# Mutations at the interface between a nanobody and an MDN2-binding protein

A tryptophan, its broad indole ring projecting from a helix, is the most distinctive residue of the site considered here. It belongs to the MDN2-binding protein C-terminal domain-containing protein of Euteleostomi, and shares a mostly helical surface with two phenylalanines, an isoleucine and several polar and charged residues.

The target sequence, possibly one domain of the protein, is: MLREVVCKTLHRHGIQEDHPCFTACSQRLFDISKFFLKDLKTSRGLYDEMKKAATNNVKQVIQWELDKQKK

The starting nanobody is: QVQLQESGGGLVQPGGSLRLSCAASGFTSRNYASYWVRQAPEKGLEWVSTISYDGSYKYYADSVKGRFTVSRDNAKNTLYLQMNSLKPEDAAQYYCAKEERLSSGSYEFYRGQGTQVTVSS

The two are predicted to dock like this:
Amino acid sequence: MLREVVCKTLHRHGIQEDHPCFTACSQRLFDISKFFLKDLKTSRGLYDEMKKAATNNVKQVIQWELDKQKK
Amino acid sequence: QVQLQESGGGLVQPGGSLRLSCAASGFTSRNYASYWVRQAPEKGLEWVSTISYDGSYKYYADSVKGRFTVSRDNAKNTLYLQMNSLKPEDAAQYYCAKEERLSSGSYEFYRGQGTQVTVSS
Repeated sequence: MLREVVCKTLHRHGIQEDHPCFTACSQRLFDISKFFLKDLKTSRGLYDEMKKAATNNVKQVIQWELDKQKK
Repeated sequence: QVQLQESGGGLVQPGGSLRLSCAASGFTSRNYASYWVRQAPEKGLEWVSTISYDGSYKYYADSVKGRFTVSRDNAKNTLYLQMNSLKPEDAAQYYCAKEERLSSGSYEFYRGQGTQVTVSS
């Protein structure tokens, strides 16, 4: 479920599967979202929390991966 | 063993300033990004800032841009967050976090116990 949320979030921000940064962005966004979800005390509304974690982090993840590729 | 220790929190008035520090040890590599995140009571974790391993790229949440400055001193394995023009909405437990890329290609994230920032008149 989180991987689907990550993929859809990247799509909404213009990062499709054929984008050079997709794999790197997908992996980092998945792992940072897991980190943000680690302290949830309940599974109530977990899908909404997944969407929030990915959405709140996606822009910095994309910019970071783009900047790494420019060197 | 990986350890992160935040410090520098406290009570300040609106408009005041604080400088947070984060001491890191036990990491196998220094070549990964570091983060500041925060959590207000009964809220989720909120991303605040990211800094690249060499300090050449810095990123901020829109809510803190222009007021907070992230920096690092790699010789001391220390991460800093300079917080100026503090607002009541900045009150939170602040954590530093550090990523480490595993051989599998996944990222593992570590954080400390946090340091409390309180903003009140």

All structures and binding outcomes described here are computational estimates, and none has been measured. Residues are numbered sequentially along each chain, without an antibody numbering scheme.

At the start, the binder's CDR1 and CDR2 loops gather around the tryptophan, target W64, while CDR3 reaches target Q27, R28, D31, I32 and F35. Framework side chains cover target I32, F35 and F36. Every mutation is made in the binder, and each design is built on and compared with the working design, the best one so far.

## Design 1: E99->L

The CDR3 mutation E99->L is predicted to be strongly deleterious. Glutamate forms a salt bridge with target R28, which leucine cannot do. Losing that charge pair is a plausible cause, but the mutant complex cannot be modelled reliably, so its contacts are unknown. E99 stays.

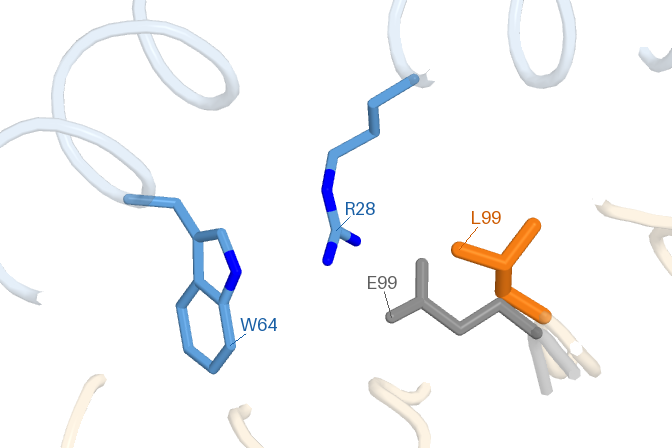
E99->L beside target R28 and W64, with the old side chain in gray, the new one in orange and target residues in blue. Dashes in these pictures mark polar contacts in a single prediction; some don't hold up in repeat predictions, and the text doesn't count them.

## Design 2: Y32->D

With Y32->D in CDR1, predicted affinity increases greatly. Neither side chain keeps a consistent contact with the target, although binder S56 gains a hydrogen bond to target K71 and binder Y57 now rests against that lysine. An added negative charge may suit a site bearing R28, K68 and K71, but no direct contact explains the gain. This becomes the working design.

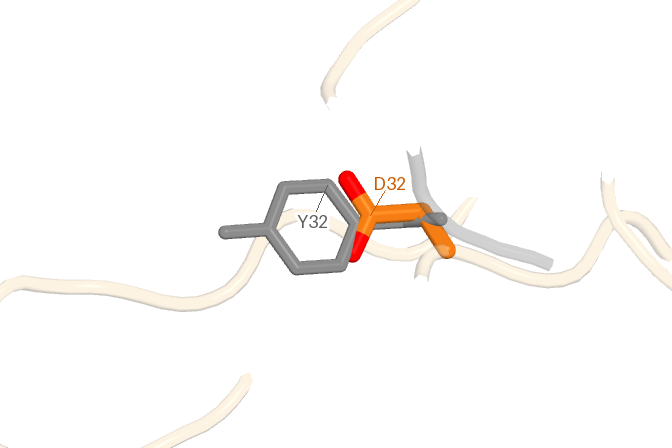
Y32->D, with no target residue near enough to be drawn.

## Design 3: T50->A

T50->A, in CDR2, is expected to reduce affinity sharply. The threonine hydroxyl forms a hydrogen bond with target Q60, whereas alanine lies against target W64. Binder Y57 loses target W64 and K71, and binder S56 also releases K71. Some new contacts form, but binder R101 comes close to the like charge of target K68. Threonine, which is kept, may help hold CDR2 in position.

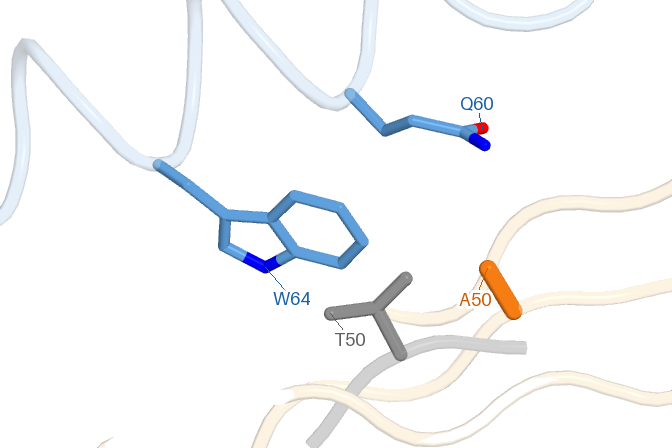
T50->A with target Q60 and W64.

## Design 4: Y35->S

The CDR1 mutation Y35->S makes the nanobody much less likely to bind, by the model. Tyrosine packs against target I32, while serine finds no lasting partner. Binder Y57 also leaves target W64, and binder Y107 loses its hydrogen bond to target R28. The ring probably both covers the isoleucine and supports neighbouring contacts, and it is retained.

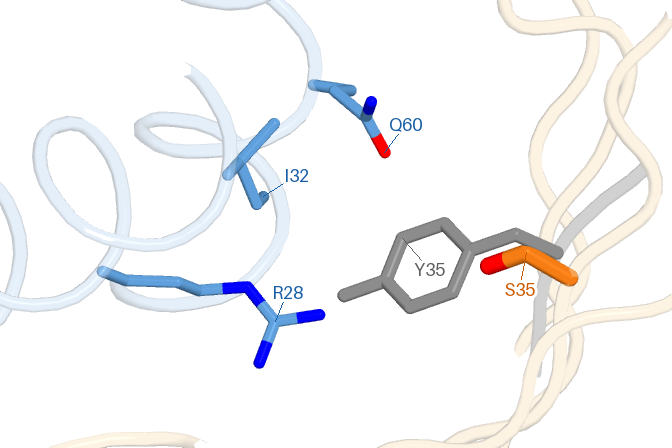
Y35->S with target R28, I32 and Q60.

## Design 5: A33->L

A33->L, also in CDR1, is predicted to stabilize the complex. Alanine touches only target W64, and leucine keeps that contact while extending to target R28. Its branched hydrocarbon side chain plausibly fills the space between the indole and the aliphatic stem of the arginine. The working design now carries D32 and L33.

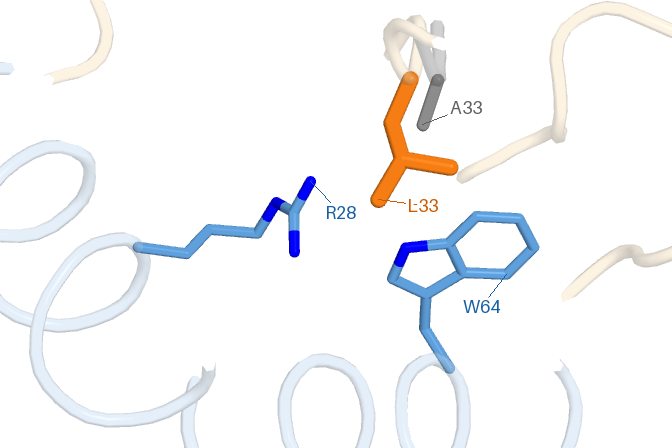
A33->L with target R28 and W64.

## Design 6: L33->G

Predicted affinity decreases with L33->G. Leucine packs against both target R28 and W64, but glycine only grazes the tryptophan. Binder T50 gains contact with W64, while binder D54, E-free CDR2 neighbours S56 and Y57 all lose target K71. Lost packing and a more flexible loop could both contribute, and leucine stays.

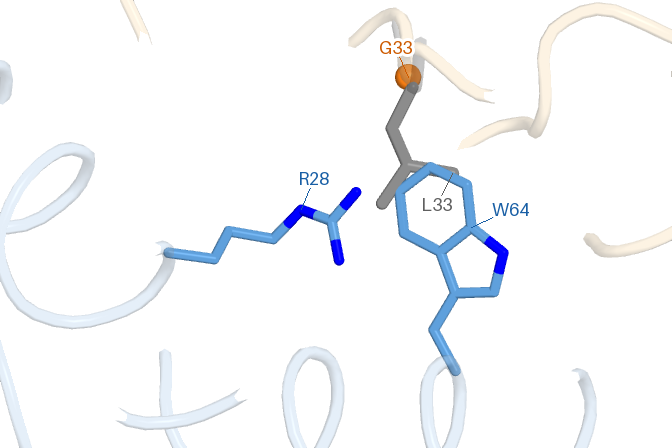
L33->G with target R28 and W64.

## Design 7: L33->M

L33->M is expected to reduce affinity. Methionine preserves the contact with target W64 but gives up the one with target R28. Since it is nonpolar and close to leucine in size, the comparison suggests that branched shape matters here. The working design is unchanged.

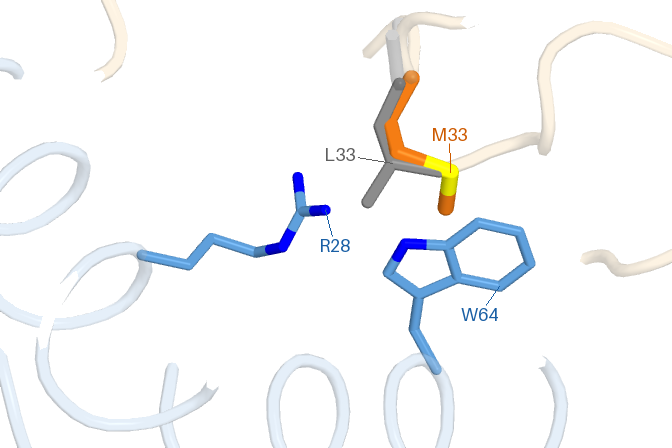
L33->M with target R28 and W64.

## Design 8: L33->W

L33->W is predicted to destabilize the complex. The new ring meets target W64 and K68, where leucine meets W64 and R28. Its neighbours rearrange: binder Y35 trades target I32 for R28 and W64, binder T50 loses its hydrogen bond to target Q60, and binder S52 leaves W64. The extra bulk seems to displace useful contacts, and the mutation is not kept.

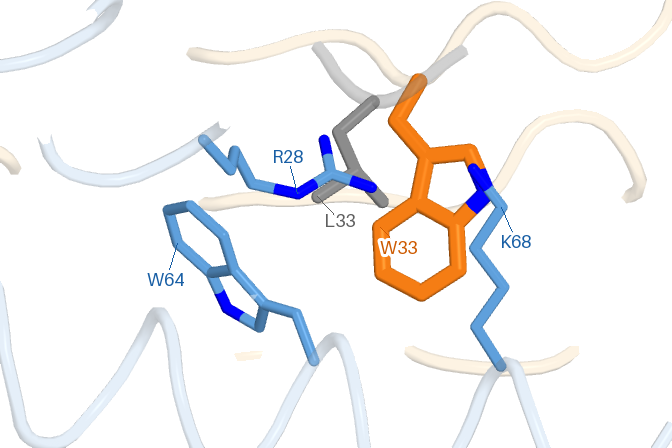
L33->W with target R28, W64 and K68.

## Design 9: S34->D and S56->E

Together, S34->D in CDR1 and S56->E in CDR2 are predicted to be beneficial. Binder position 34 has no persistent target contact before or after. At position 56, a hydrogen bond to target K71 becomes a salt bridge, and elsewhere binder D32 gains a salt bridge with target R28 and packing against target W64. Better charge pairing is a reasonable explanation, though neither mutation can be credited alone. Both join the working design.

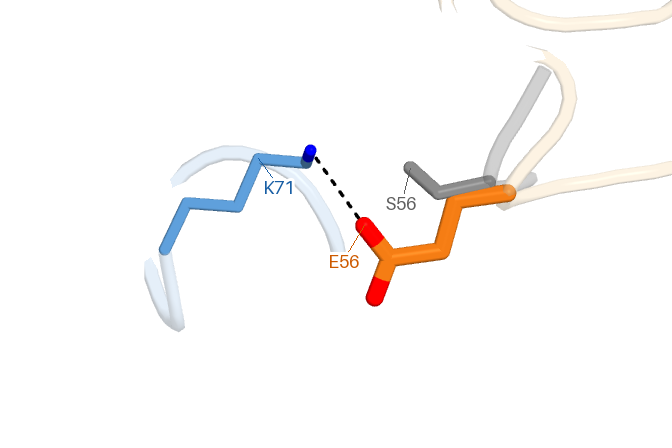
S56->E with target K71.

## Design 10: Y35->D

With Y35->D, the nanobody is less likely to bind, by the model. The packing against target I32 disappears, and aspartate only brushes target R28. Binder D32 loses target R28 and W64, and binder T50 loses its bond to target Q60. Even near an arginine, a short acid appears to be a poor substitute for a ring that covers nonpolar surface. Y35 remains.

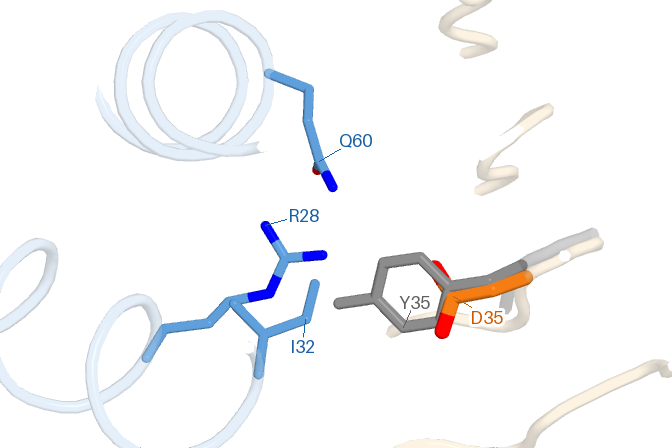
Y35->D with target R28, I32 and Q60.

## Design 11: R30->S and L33->G

The CDR1 pair R30->S and L33->G is expected to reduce affinity greatly. Neither arginine nor serine at binder position 30 steadily engages the target. Glycine again replaces packing against target R28 and W64 with a marginal touch on W64, and a new salt bridge from binder D62 to target K59 evidently does not compensate. This design cannot separate the two mutations, and neither is carried forward.

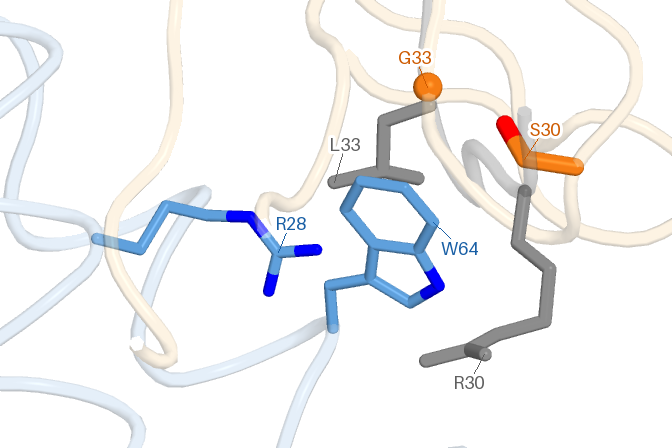
L33->G and R30->S with target R28 and W64.

## Design 12: L33->G

L33->G alone, now in the presence of binder D34 and E56, is predicted to be strongly deleterious. Glycine loses target R28 and scarcely reaches target W64. Binder D32 also leaves W64, and binder D54 and E56 lose their salt bridges with target K71. Removing the leucine is thus enough for a large predicted loss without R30->S, and the working design keeps it.

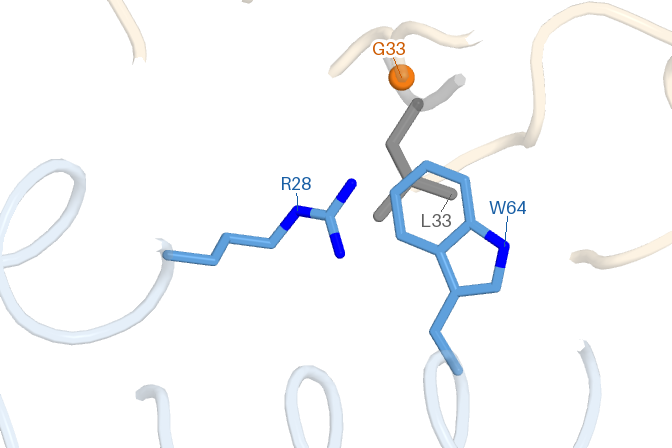
L33->G beside target R28 and W64.

## Design 13: D32->Y and L33->A

When D32->Y and L33->A restore two starting residues, predicted affinity decreases. In the working design, binder D32 forms salt bridges with target R28 and K68 and lies against target W64, whereas tyrosine only skims W64. Alanine keeps W64 but falls short of R28. The result agrees with designs 2 and 5, although each mutation's share is unresolved. Both are discarded.

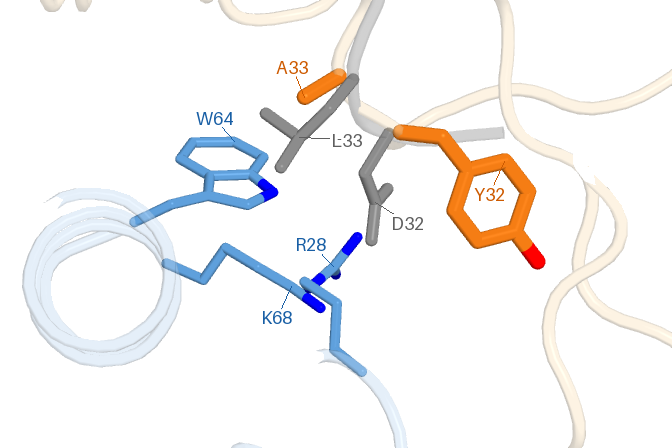
D32->Y and L33->A with target R28, W64 and K68.

## Design 14: Y35->Q

Y35->Q is predicted to destabilize the complex. In place of tyrosine's packing against target I32, glutamine makes glancing contacts with target R28, I32 and Q60, and binder D32 loses its salt bridge to R28. Serine, aspartate and glutamine all lack a broad nonpolar face, which may be why none matches tyrosine. The working design stands.

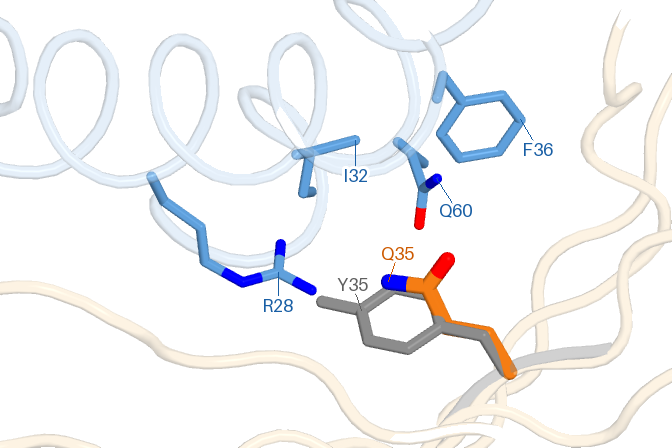
Y35->Q with target R28, I32, F36 and Q60.

## Design 15: S106->M and F109->I

The CDR3 mutations S106->M and F109->I are jointly predicted to be deleterious. Serine lightly touches target Q27 and D31, and methionine adds only faint contacts with target F30 and K34. Phenylalanine spans target D31, I32 and F35, while isoleucine holds just the last two. That smaller footprint may explain the loss, but neither mutation is isolated. Neither is kept.

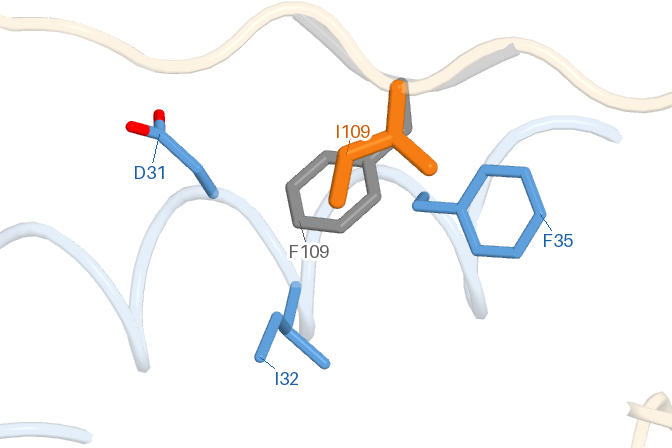
F109->I with target D31, I32 and F35.

## Design 16: S106->Y

S106->Y is predicted to be neutral. Where serine hardly meets the target, tyrosine packs against target Q27, F30 and D31 and forms a hydrogen bond with target R3. The contacts do not explain the lack of gain, though the cost of removing water from polar groups may offset them. The working design retains serine.

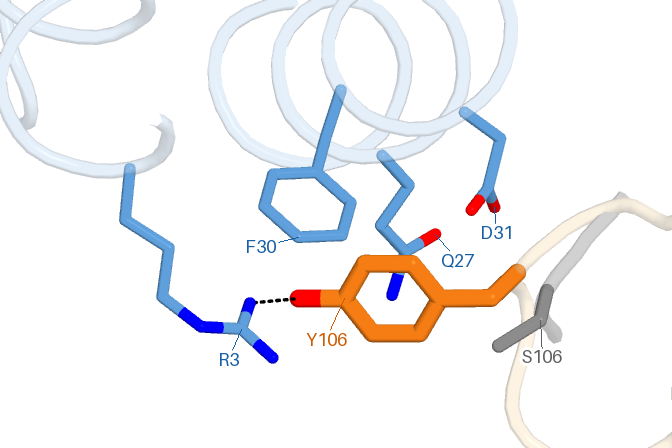
S106->Y with target R3, Q27, F30 and D31.

## Design 17: Y59->V

Predicted affinity decreases steeply with Y59->V in CDR2. Tyrosine lies against target Q63 and W64 and forms a hydrogen bond with target D67, while valine manages only slight contact with target Q60. Binder Y57 shifts toward target Q60 and Q63, and both it and binder E56 lose target K71. The position appears to need tyrosine's reach, with ring and hydroxyl both possibly contributing. Y59 stays.

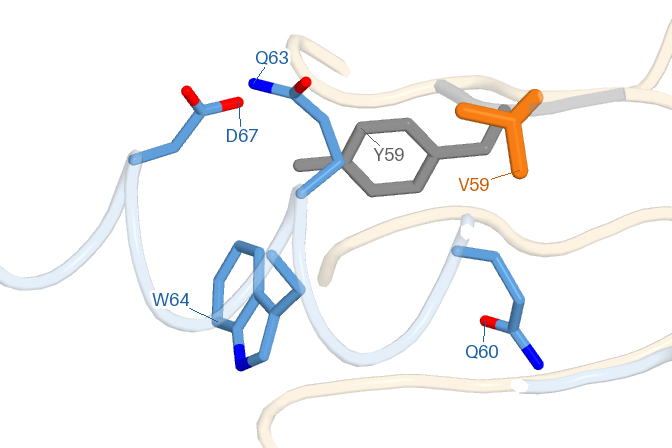
Y59->V with target Q60, Q63, W64 and D67.

## Design 18: F109->T

F109->T leaves the nanobody far less likely to bind, by the model. Of phenylalanine's target partners, D31, I32 and F35, threonine retains only F35, and binder Y107 loses target Q27. As in design 15, binder V37 gains contact with F35 without making up the difference. A large ring seems best suited to this stretch of helix, and F109 is retained.

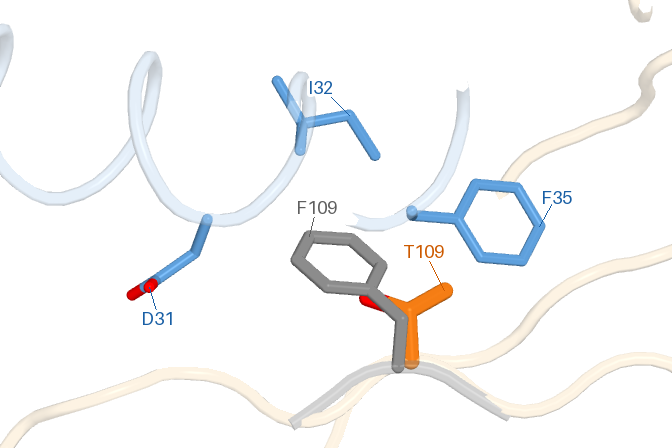
F109->T with target D31, I32 and F35.

## Y32->D, A33->L, S34->D and S56->E combined

The best design overall is design 9, which carries these four mutations and has a much higher predicted affinity than the starting nanobody. Its interface is modelled with confidence.

Its sequence is: QVQLQESGGGLVQPGGSLRLSCAASGFTSRNDLDYWVRQAPEKGLEWVSTISYDGEYKYYADSVKGRFTVSRDNAKNTLYLQMNSLKPEDAAQYYCAKEERLSSGSYEFYRGQGTQVTVSS

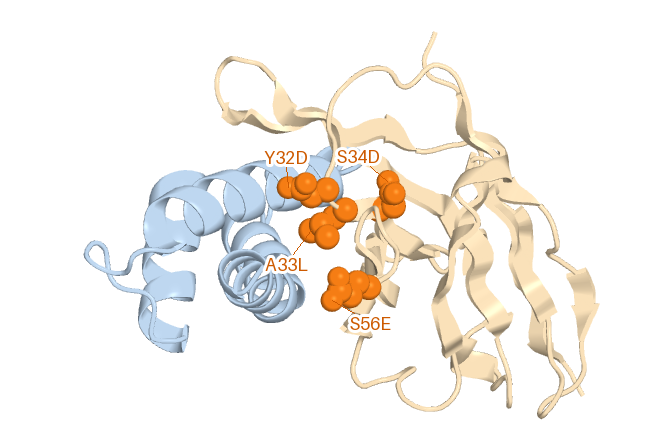
The whole final complex, with the target in pale blue, the binder in pale orange and side chains that differ from the start as orange spheres.

The predictions favor a binder that combines closely fitted packing with acidic side chains facing the target's basic residues. For packing, they favor leucine at binder position 33 against target R28 and W64, tyrosine at 35 over target I32, tyrosine at 59 along target Q63, W64 and D67, and phenylalanine at 109 across target D31, I32 and F35. Threonine at 50 supplies a hydrogen bond to target Q60. For charge, they favor binder E99 paired with target R28, binder D32 with target R28 and K68, and binder E56, assessed only together with D34, with target K71. Binder Y57 and Y107 and the framework residues covering target F35 and F36 also line the modelled interface, but their preferences remain untested.

The predictions weigh against removing the charge at binder position 99 or the hydroxyl at 50, shrinking the rings at 35, 59 or 109, and replacing leucine at 33 with a smaller, unbranched or much bulkier residue. They favor negative charge where it leaves the packing intact, and they show no benefit from the extra contacts of a tyrosine at 106.